# Recognizing a helical face of MazG with a minibinder

A methionine near the end of a target helix is the most distinctive residue of this site, offering both a flexible, nonpolar side chain and a backbone available for hydrogen bonding. It belongs to the NTP pyrophosphohydrolase MazG putative catalytic core domain-containing protein from the Terrabacteria group.

Target sequence: MSQVNKETIYKSAIMTYGEIAQIDVAIEEMSELIQALSKYKRGKEHNVEEEIADVCIMMDQLKLIFDNRKVKKIKRRKIARLGSRLQNDNSAKYIGKKVEKHE

Starting 78-residue minibinder: SEELEDLQDDFAAKNSAKAGFDAAAASGKLKHKFSEEEVMRGFKQMRRQLKREARKLLKEAKESGDEEAIRKLKELLQ

A model of the two together, with the target as the first chain:
């Protein structure tokens, strides 16, 4: 299903149940993912993929509730920063510079 | 067949969400965060896209002689 089609369903859910109700569901789903990740780290039975899916659905609804374009812009900037950090961390050893290891 | 199952799920999701939205609209219960017209347009666009995908899969199912897929896809296109 395309992102535009998913957003139609999400907007309909927000309009049907209300912003506050969907924020509450998002909080609940994030708490369930925290528990699933804790179980994974302890070697217990877990449903992490299910909880990731639930959280992803709710994050997409939160983007529509708040400001999807602003979230998208910030995310692009942070992904670019991640790319630069990955390059700098690996390239610094080959260039022979240790300029910033302490921060 | 995985594509067909995904398509069946997408039709079901669209149908259920639209039915719930229409019912909430009819009873005056919608919270107007977004334009009702925009959401209705979105459902219409989704229906067209899902039908287009169903027709593509139907052509493929006819070429392969998959009779069960043909039956299911014709049902989605009704």
């Amino acid at each position: 299903m395309s992102q535009v089609n998913k957003e139609t369903i999400y907007k309909s859910a927000i309009m049907t149940y209300g912003e506050i109700a969907q924020i509450d569901v998002a909080i609940e789903e994030m708490s369930e993912l925290i528990q699933a990740l804790s179980k994974y780290k302890r070697g217990k039975e877990h449903n992490v993929e299910e909880e990731i899916a639930d959280v992803c659905i709710m994050m997409d609804q939160l983007k529509l509730i708040f400001d999807n374009r602003k979230v998208k812009k910030i995310k692009r900037r942070k992904i670019a920063r991640l790319g630069s950090r990955l390059q700098n961390d690996n390239s610094a050893k080959y260039i022979g510079k240790k300029v910033e290891k302490h921060e | 067949s995985e594509e067909l199952e995904d398509l069946q799920d997408d039709f079901a999701a669209k149908n259920s969400a639209k039915a719930g939205f229409d019912a909430a609209a009819a009873s005056g219960k919608l919270k107007h965060k977004f334009s009702e017209e925009e959401v209705m347009r979105g459902f219409k666009q989704m229906r067209r896209q899902l039908k287009r995908e169903a027709r593509k899969l139907l052509k493929e199912a006819k070429e392969s002689g998959d009779e069960e897929a043909i039956r299911k896809l014709k049902e989605l296109l009704q």

The binder's first two helices lie against the target helix, and the loop between them meets that methionine, M15. Every structure here is computed, and every binding outcome is inferred from those models without measurement. Each round alters the current lead, initially the starting design.

## Round 1: F34V

Binder F34, in the loop, rests against target K11, I14, M15 and L64. Swapping it for valine brings a large predicted loss in binding. No reliable pose emerges, but valine is probably too short to cover the nonpolar patch beneath the ring.

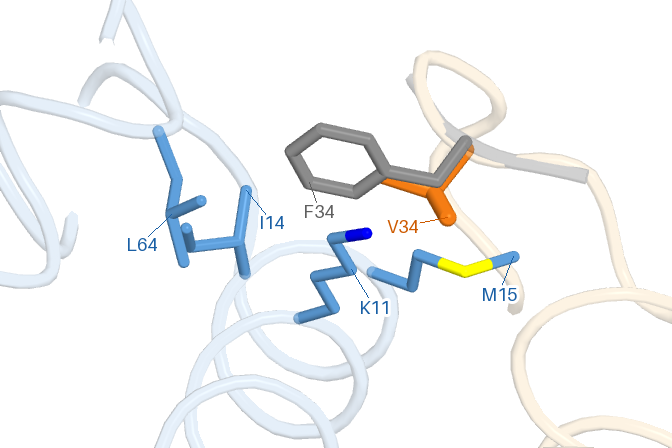
F34V is overlaid on the earlier pose, with the old side chain gray, the new one orange and target K11, I14, M15 and L64 blue. These views use one predicted model apiece and draw its polar contacts as dashes; the description keeps to bonds found in a majority of the models.

## Round 2: F21H/E38L

F21 on the binder's first helix packs against target S12 and M15, while E38 on the second forms a salt bridge with target K11. With histidine and leucine in their places, predicted binding is much weaker. The binder's placement becomes uncertain. Histidine is more polar than phenylalanine and leucine cannot pair with a charge, so either swap could be responsible.

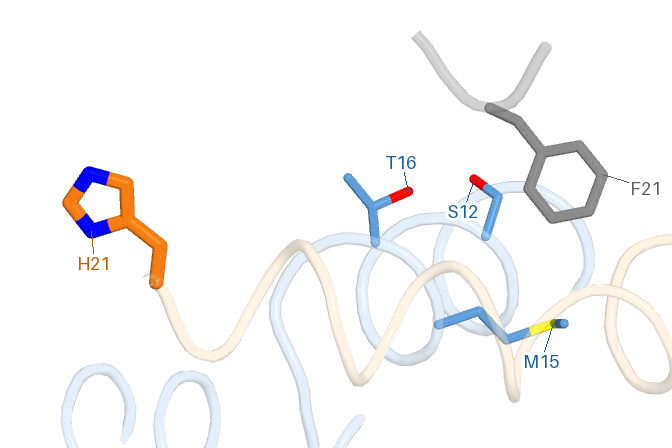
F21H is laid onto the earlier pose beside target S12, M15 and T16.

## Round 3: F34R/M46N

Arginine replaces the binder ring that covers target K11, I14, M15 and L64, and asparagine replaces second-helix M46, which lies along target N5, T8 and I9. Predicted affinity decreases sharply. There is no dependable model of this complex. Both swaps make a nonpolar contact polar, a plausible cost that cannot be apportioned between them.

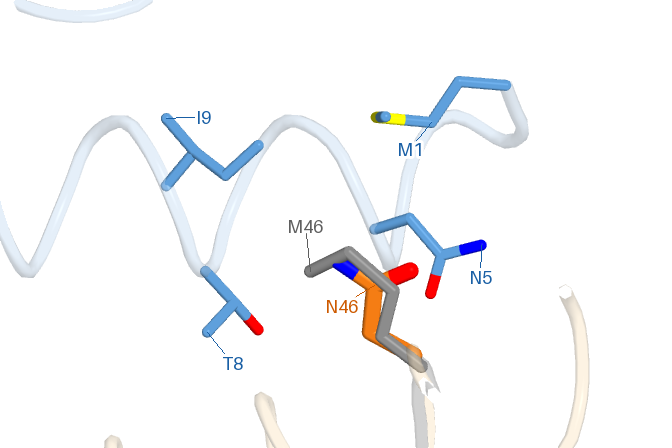
M46N is shown with target M1, N5, T8 and I9.

## Round 4: Q49E

Binder Q49, on the second helix, hydrogen-bonds to target N5 and here becomes glutamate. Predicted binding is essentially unchanged, and the starting design remains the current lead. E49 keeps the bond, presumably because it has similar reach and can also accept a hydrogen bond from asparagine.

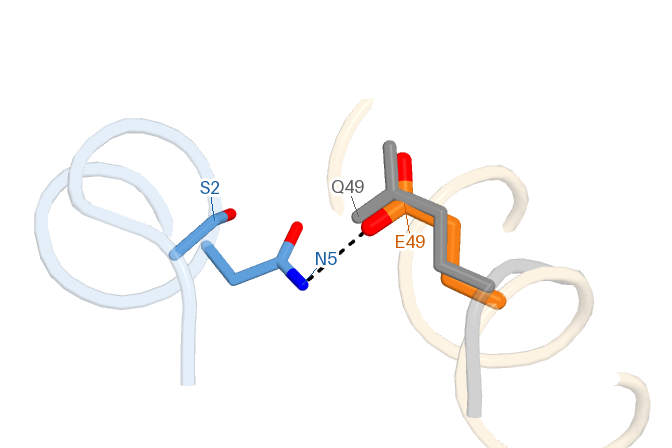
Q49E appears beside target S2 and N5.

## Round 5: F21Q/M46Y

Glutamine takes over from binder F21, next to target S12 and M15, and tyrosine from M46, next to target N5, T8 and I9. The pair is predicted to destabilize the complex severely. No convincing arrangement is found. Losing the aromatic surface at 21 may matter, as may forcing a rigid ring into a space fitted by flexible methionine.

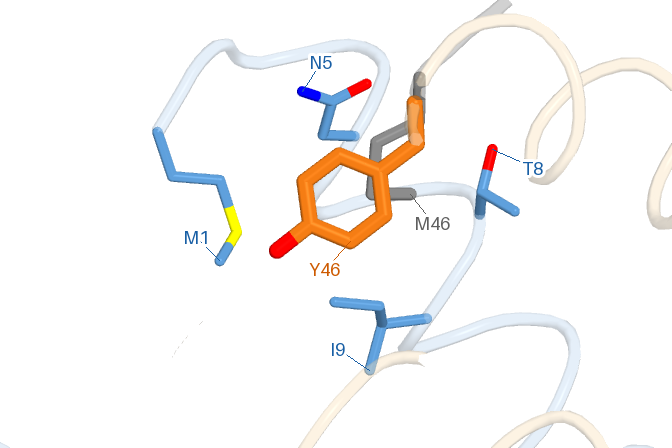
M46Y is drawn among target M1, N5, T8 and I9.

## Round 6: F34R

Arginine alone now replaces binder F34 at the patch formed by target K11, I14, M15 and L64. The predicted loss is large, and the pose is unresolved. This swap is thus damaging even without M46N, probably because it brings a positive charge onto nonpolar surface beside target K11.

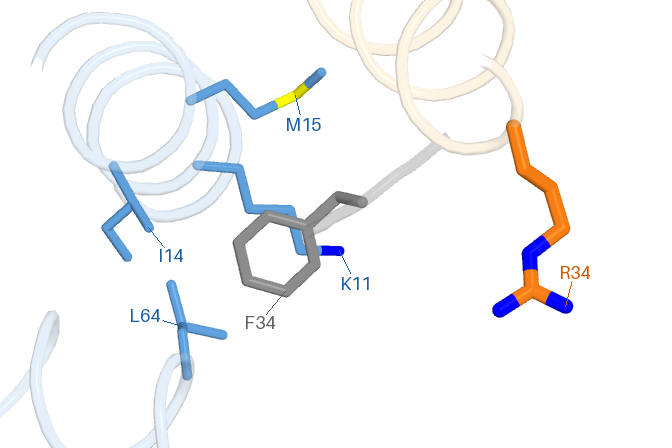
F34R is superimposed on the earlier pose with target K11, I14, M15 and L64.

## Round 7: E38D/M46Y

Binder E38, the salt-bridge partner of target K11, shortens to aspartate, while M46, against target N5, T8 and I9, becomes tyrosine. Predicted binding is far weaker. Without a trustworthy pose, the cause stays open: aspartate may fall short of the lysine, or tyrosine may crowd the target helix.

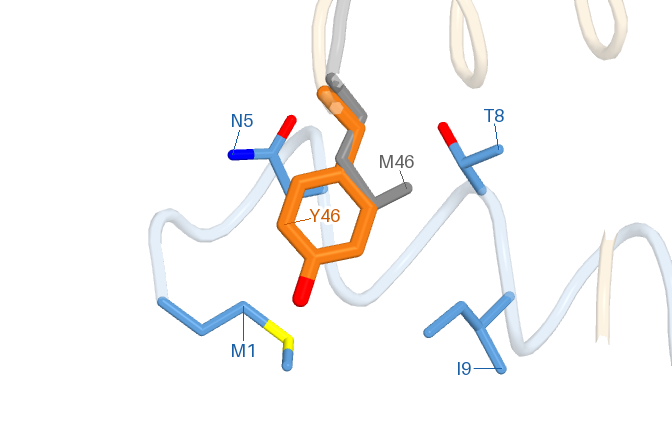
The M46Y swap is seen near target M1, N5, T8 and I9.

## Round 8: K31A

In the binder loop, K31 touches target M15 and G18 and shares a backbone-to-backbone hydrogen bond with M15. Trimming it to alanine gives a predicted gain, and this variant becomes the current lead.

A31 keeps both the bond and the packing with M15 but no longer reaches G18. No new contact explains the gain. Perhaps a long, charged side chain costs more to confine here than it returns, while the backbone bond does not need it.

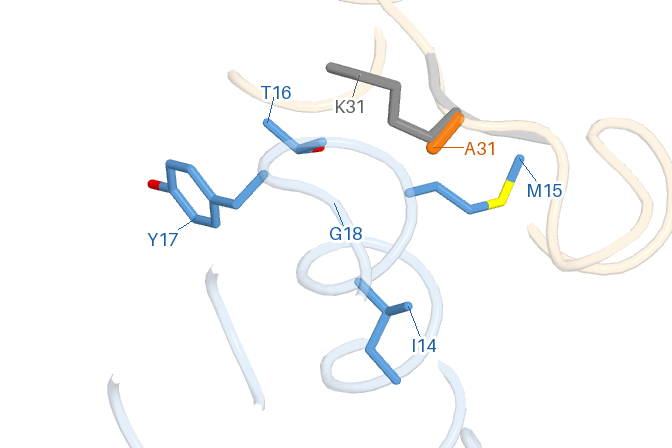
K31A is shown against target I14, M15, T16, Y17 and G18.

## Round 9: A24F/L30F

Binder A24, on the first helix, only grazes target T16, and loop residue L30 leans on target M15. When both become phenylalanine, predicted affinity decreases steeply. The binder cannot be placed with confidence. The space around M15 may be too tight for the added bulk, though neither ring is tested alone.

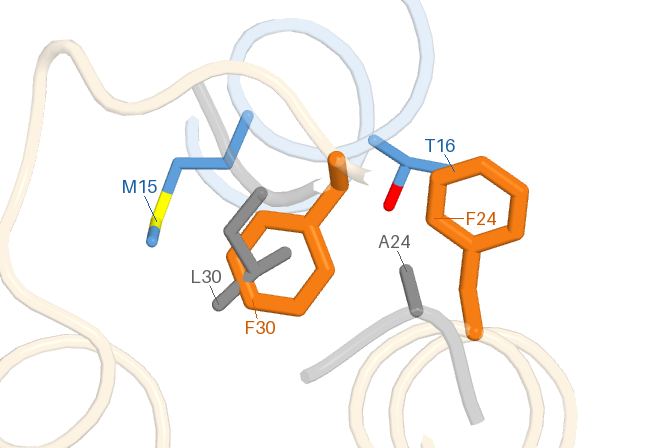
A24F and L30F appear with target M15 and T16.

## Round 10: F21L/M46H

Leucine replaces binder F21 over target S12 and M15, and histidine replaces M46 along target N5, T8 and I9. A large predicted loss follows, with no settled pose. Leucine lacks the flat face of phenylalanine, and histidine is stiffer and more polar than methionine, so packing could suffer on either helix.

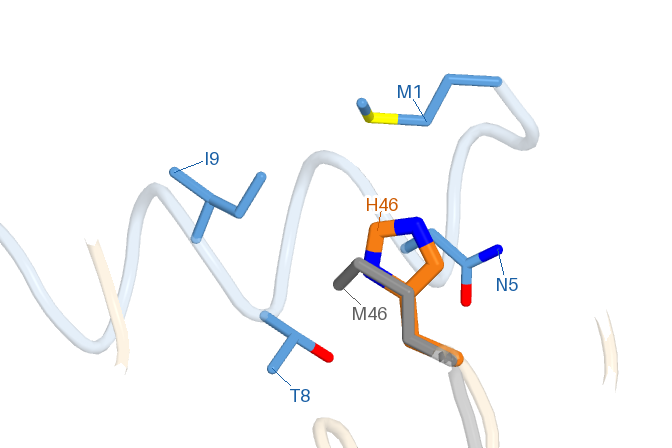
M46H is pictured with target M1, N5, T8 and I9.

## Round 11: F21L/A31R

Binder F21, which contacts target S12 and M15, again becomes leucine. Arginine also replaces A31, which touches M15 and bonds to its backbone. Together they are predicted to destabilize the complex greatly.

L21 still meets S12 and M15. R31 keeps the backbone bond, adds a hydrogen bond to the backbone of target T16, and lies against target Y17 and G18 instead of M15. Elsewhere, the backbone of binder A17 bonds to target S12, binder V39 moves from target S12 to K11, and binder K33 loses target I14. The new bonds may fail to repay poorer packing around M15, but the swaps' effects cannot be separated.

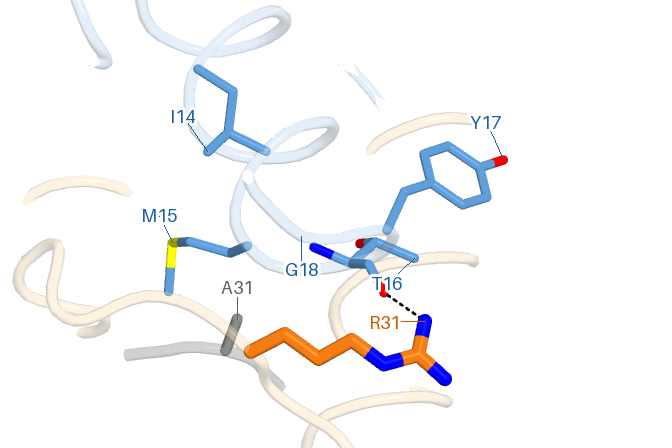
A31R is drawn beside target I14, M15, T16, Y17 and G18.

## Round 12: F21L/F34L

Both binder phenylalanines flanking target M15 become leucine: F21, which also meets target S12, and F34, which also meets target K11, I14 and L64. Predicted binding is much weaker, and no credible pose remains. Since leucine is also hydrophobic, ring size or shape seems to matter at one or both positions.

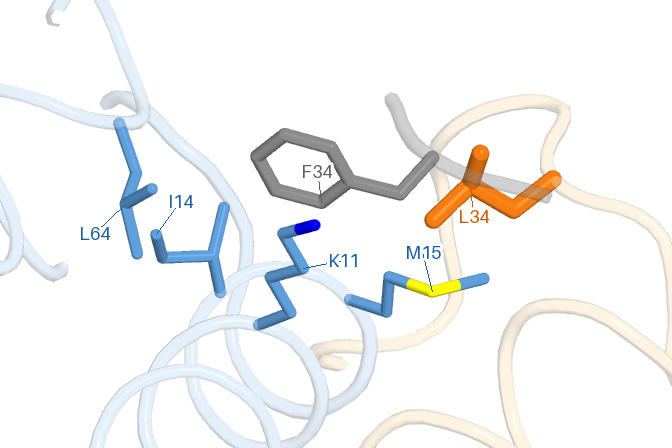
F34L is placed on the earlier pose among target K11, I14, M15 and L64.

## Round 13: E36K/K74R

Binder E36, on the second helix, just brushes target M15, and K74, on the third, has no lasting contact with the target. With lysine at 36 and arginine at 74, predicted affinity increases. Both swaps join K31A in the current lead.

K36 remains marginal to M15 and R74 gains no steady partner, so the contacts do not explain the result. Altered overall charge or helix stability might contribute.

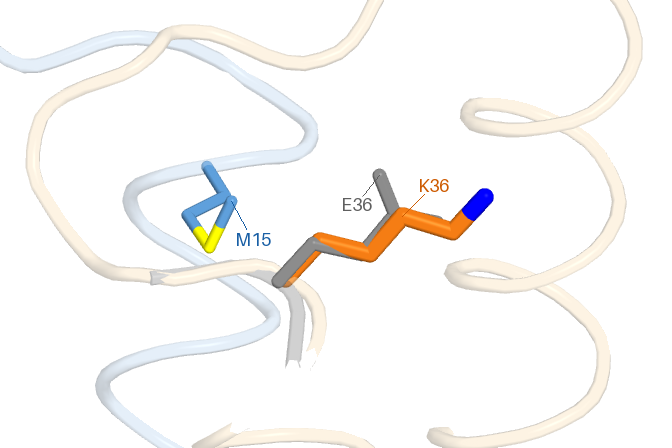
E36K is shown near target M15.

## Round 14: A13I/A17M

On the binder's first helix, A13 lightly touches target M1 and I9, and A17 sits against I9. They grow to isoleucine and methionine, respectively, and the result is a large predicted loss.

Binder I13 now packs against M1 and I9, while M17 reaches I9 and the target's own A13. These added contacts do not account for the loss. One possibility is that larger side chains hinder the close approach of the helices.

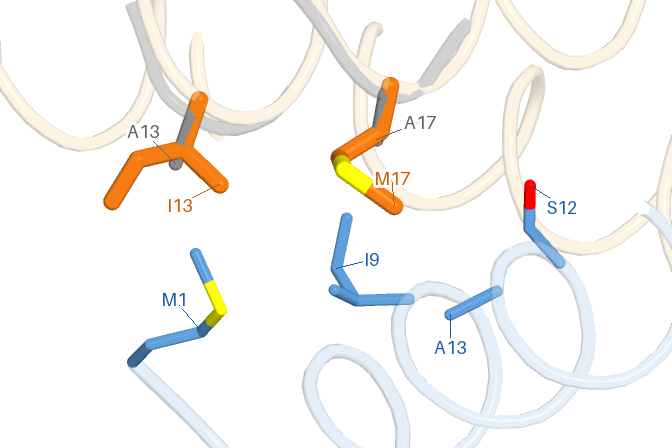
A13I and A17M are drawn with target M1, I9, S12 and A13.

## Round 15: D10L/F34D

Binder D10, on the first helix against target M1, becomes leucine, and F34, over target K11, I14, M15 and L64, becomes aspartate. Predicted affinity decreases greatly.

L10 contacts target M1, V4 and K6, but D34 finds no stable partner and the binder shifts. Binder L7 meets target M1, and binder A31 and H32 form backbone bonds with target T16 and M15, respectively. Meanwhile, binder L30 and A31 stop packing against M15, and K33 leaves target I14. Given the single swaps at 34, the missing ring is the likeliest cause.

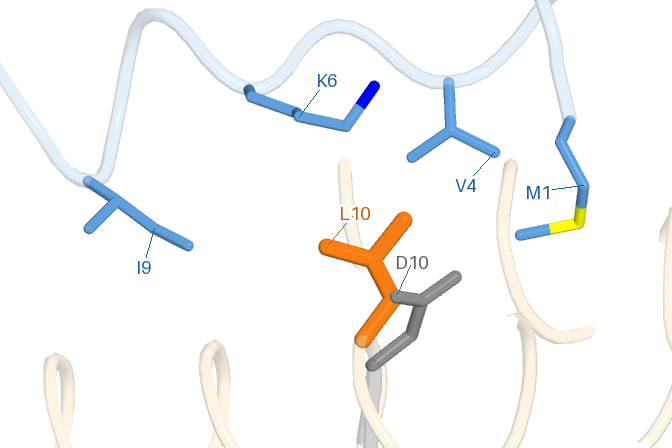
D10L appears with target M1, V4, K6 and I9.

## Round 16: S16N/A31H

Binder S16, a first-helix residue with no persistent target contact, becomes asparagine. A31, which touches target M15 and bonds to its backbone, becomes histidine. The pair is predicted to stabilize the complex and enters the current lead.

H31 preserves both interactions with M15 and extends to target Y17 and G18, while N16 still has no steady partner. A compact, mostly neutral ring may suit this edge, reaching the same neighbors as arginine without giving up packing on M15. Neither swap is tested alone, however, so the gain belongs to the pair.

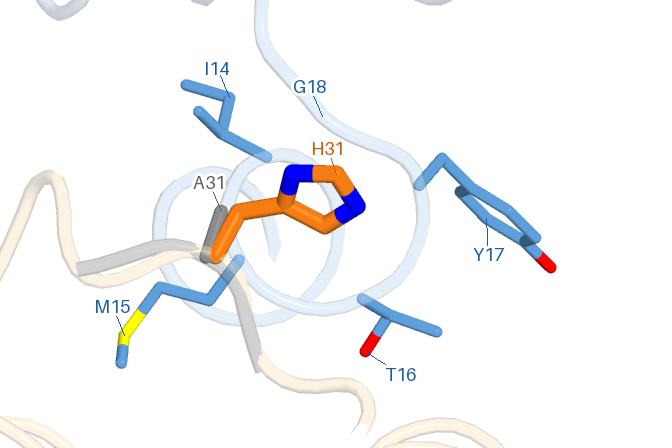
A31H is shown with target I14, M15, T16, Y17 and G18.

## The resulting design

The best design overall carries S16N/K31H/E36K/K74R, and its predicted binding is far stronger than that of the starting design.

Final sequence: SEELEDLQDDFAAKNNAKAGFDAAAASGKLHHKFSKEEVMRGFKQMRRQLKREARKLLKEAKESGDEEAIRKLRELLQ

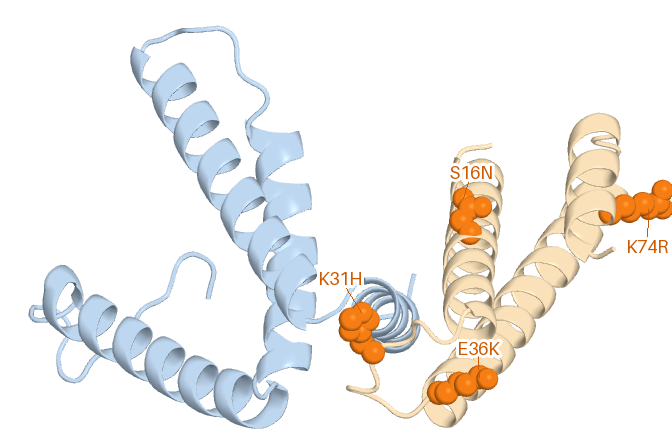
The whole final complex shows the target in pale blue and the binder in pale orange, with side chains that differ from the start as orange spheres.

## What this target wants from a binder

The predictions favor a close, nonpolar fit around target M15. The clearest preference is phenylalanine at binder position 34, where valine or arginine alone causes a large predicted loss. They also favor keeping aromatic F21, aliphatic L30, flexible M46 and small residues at 13, 17 and 24, although that evidence comes entirely from paired swaps.

Polar contacts border this core. The best model retains salt bridges from binder K33 to target E19 and from binder E38 to target K11, and either glutamine or glutamate at 49 can bond to target N5. Binder position 31 offers room for change: the favored designs carry alanine or histidine, both preserving the packing and backbone bond with M15.

The predictions argue against charge or a much smaller side chain at 34 and, less directly, against polar residues or extra bulk in the packed core. Extra contacts alone do not assure stronger predicted binding, and every predicted gain here leaves that core intact.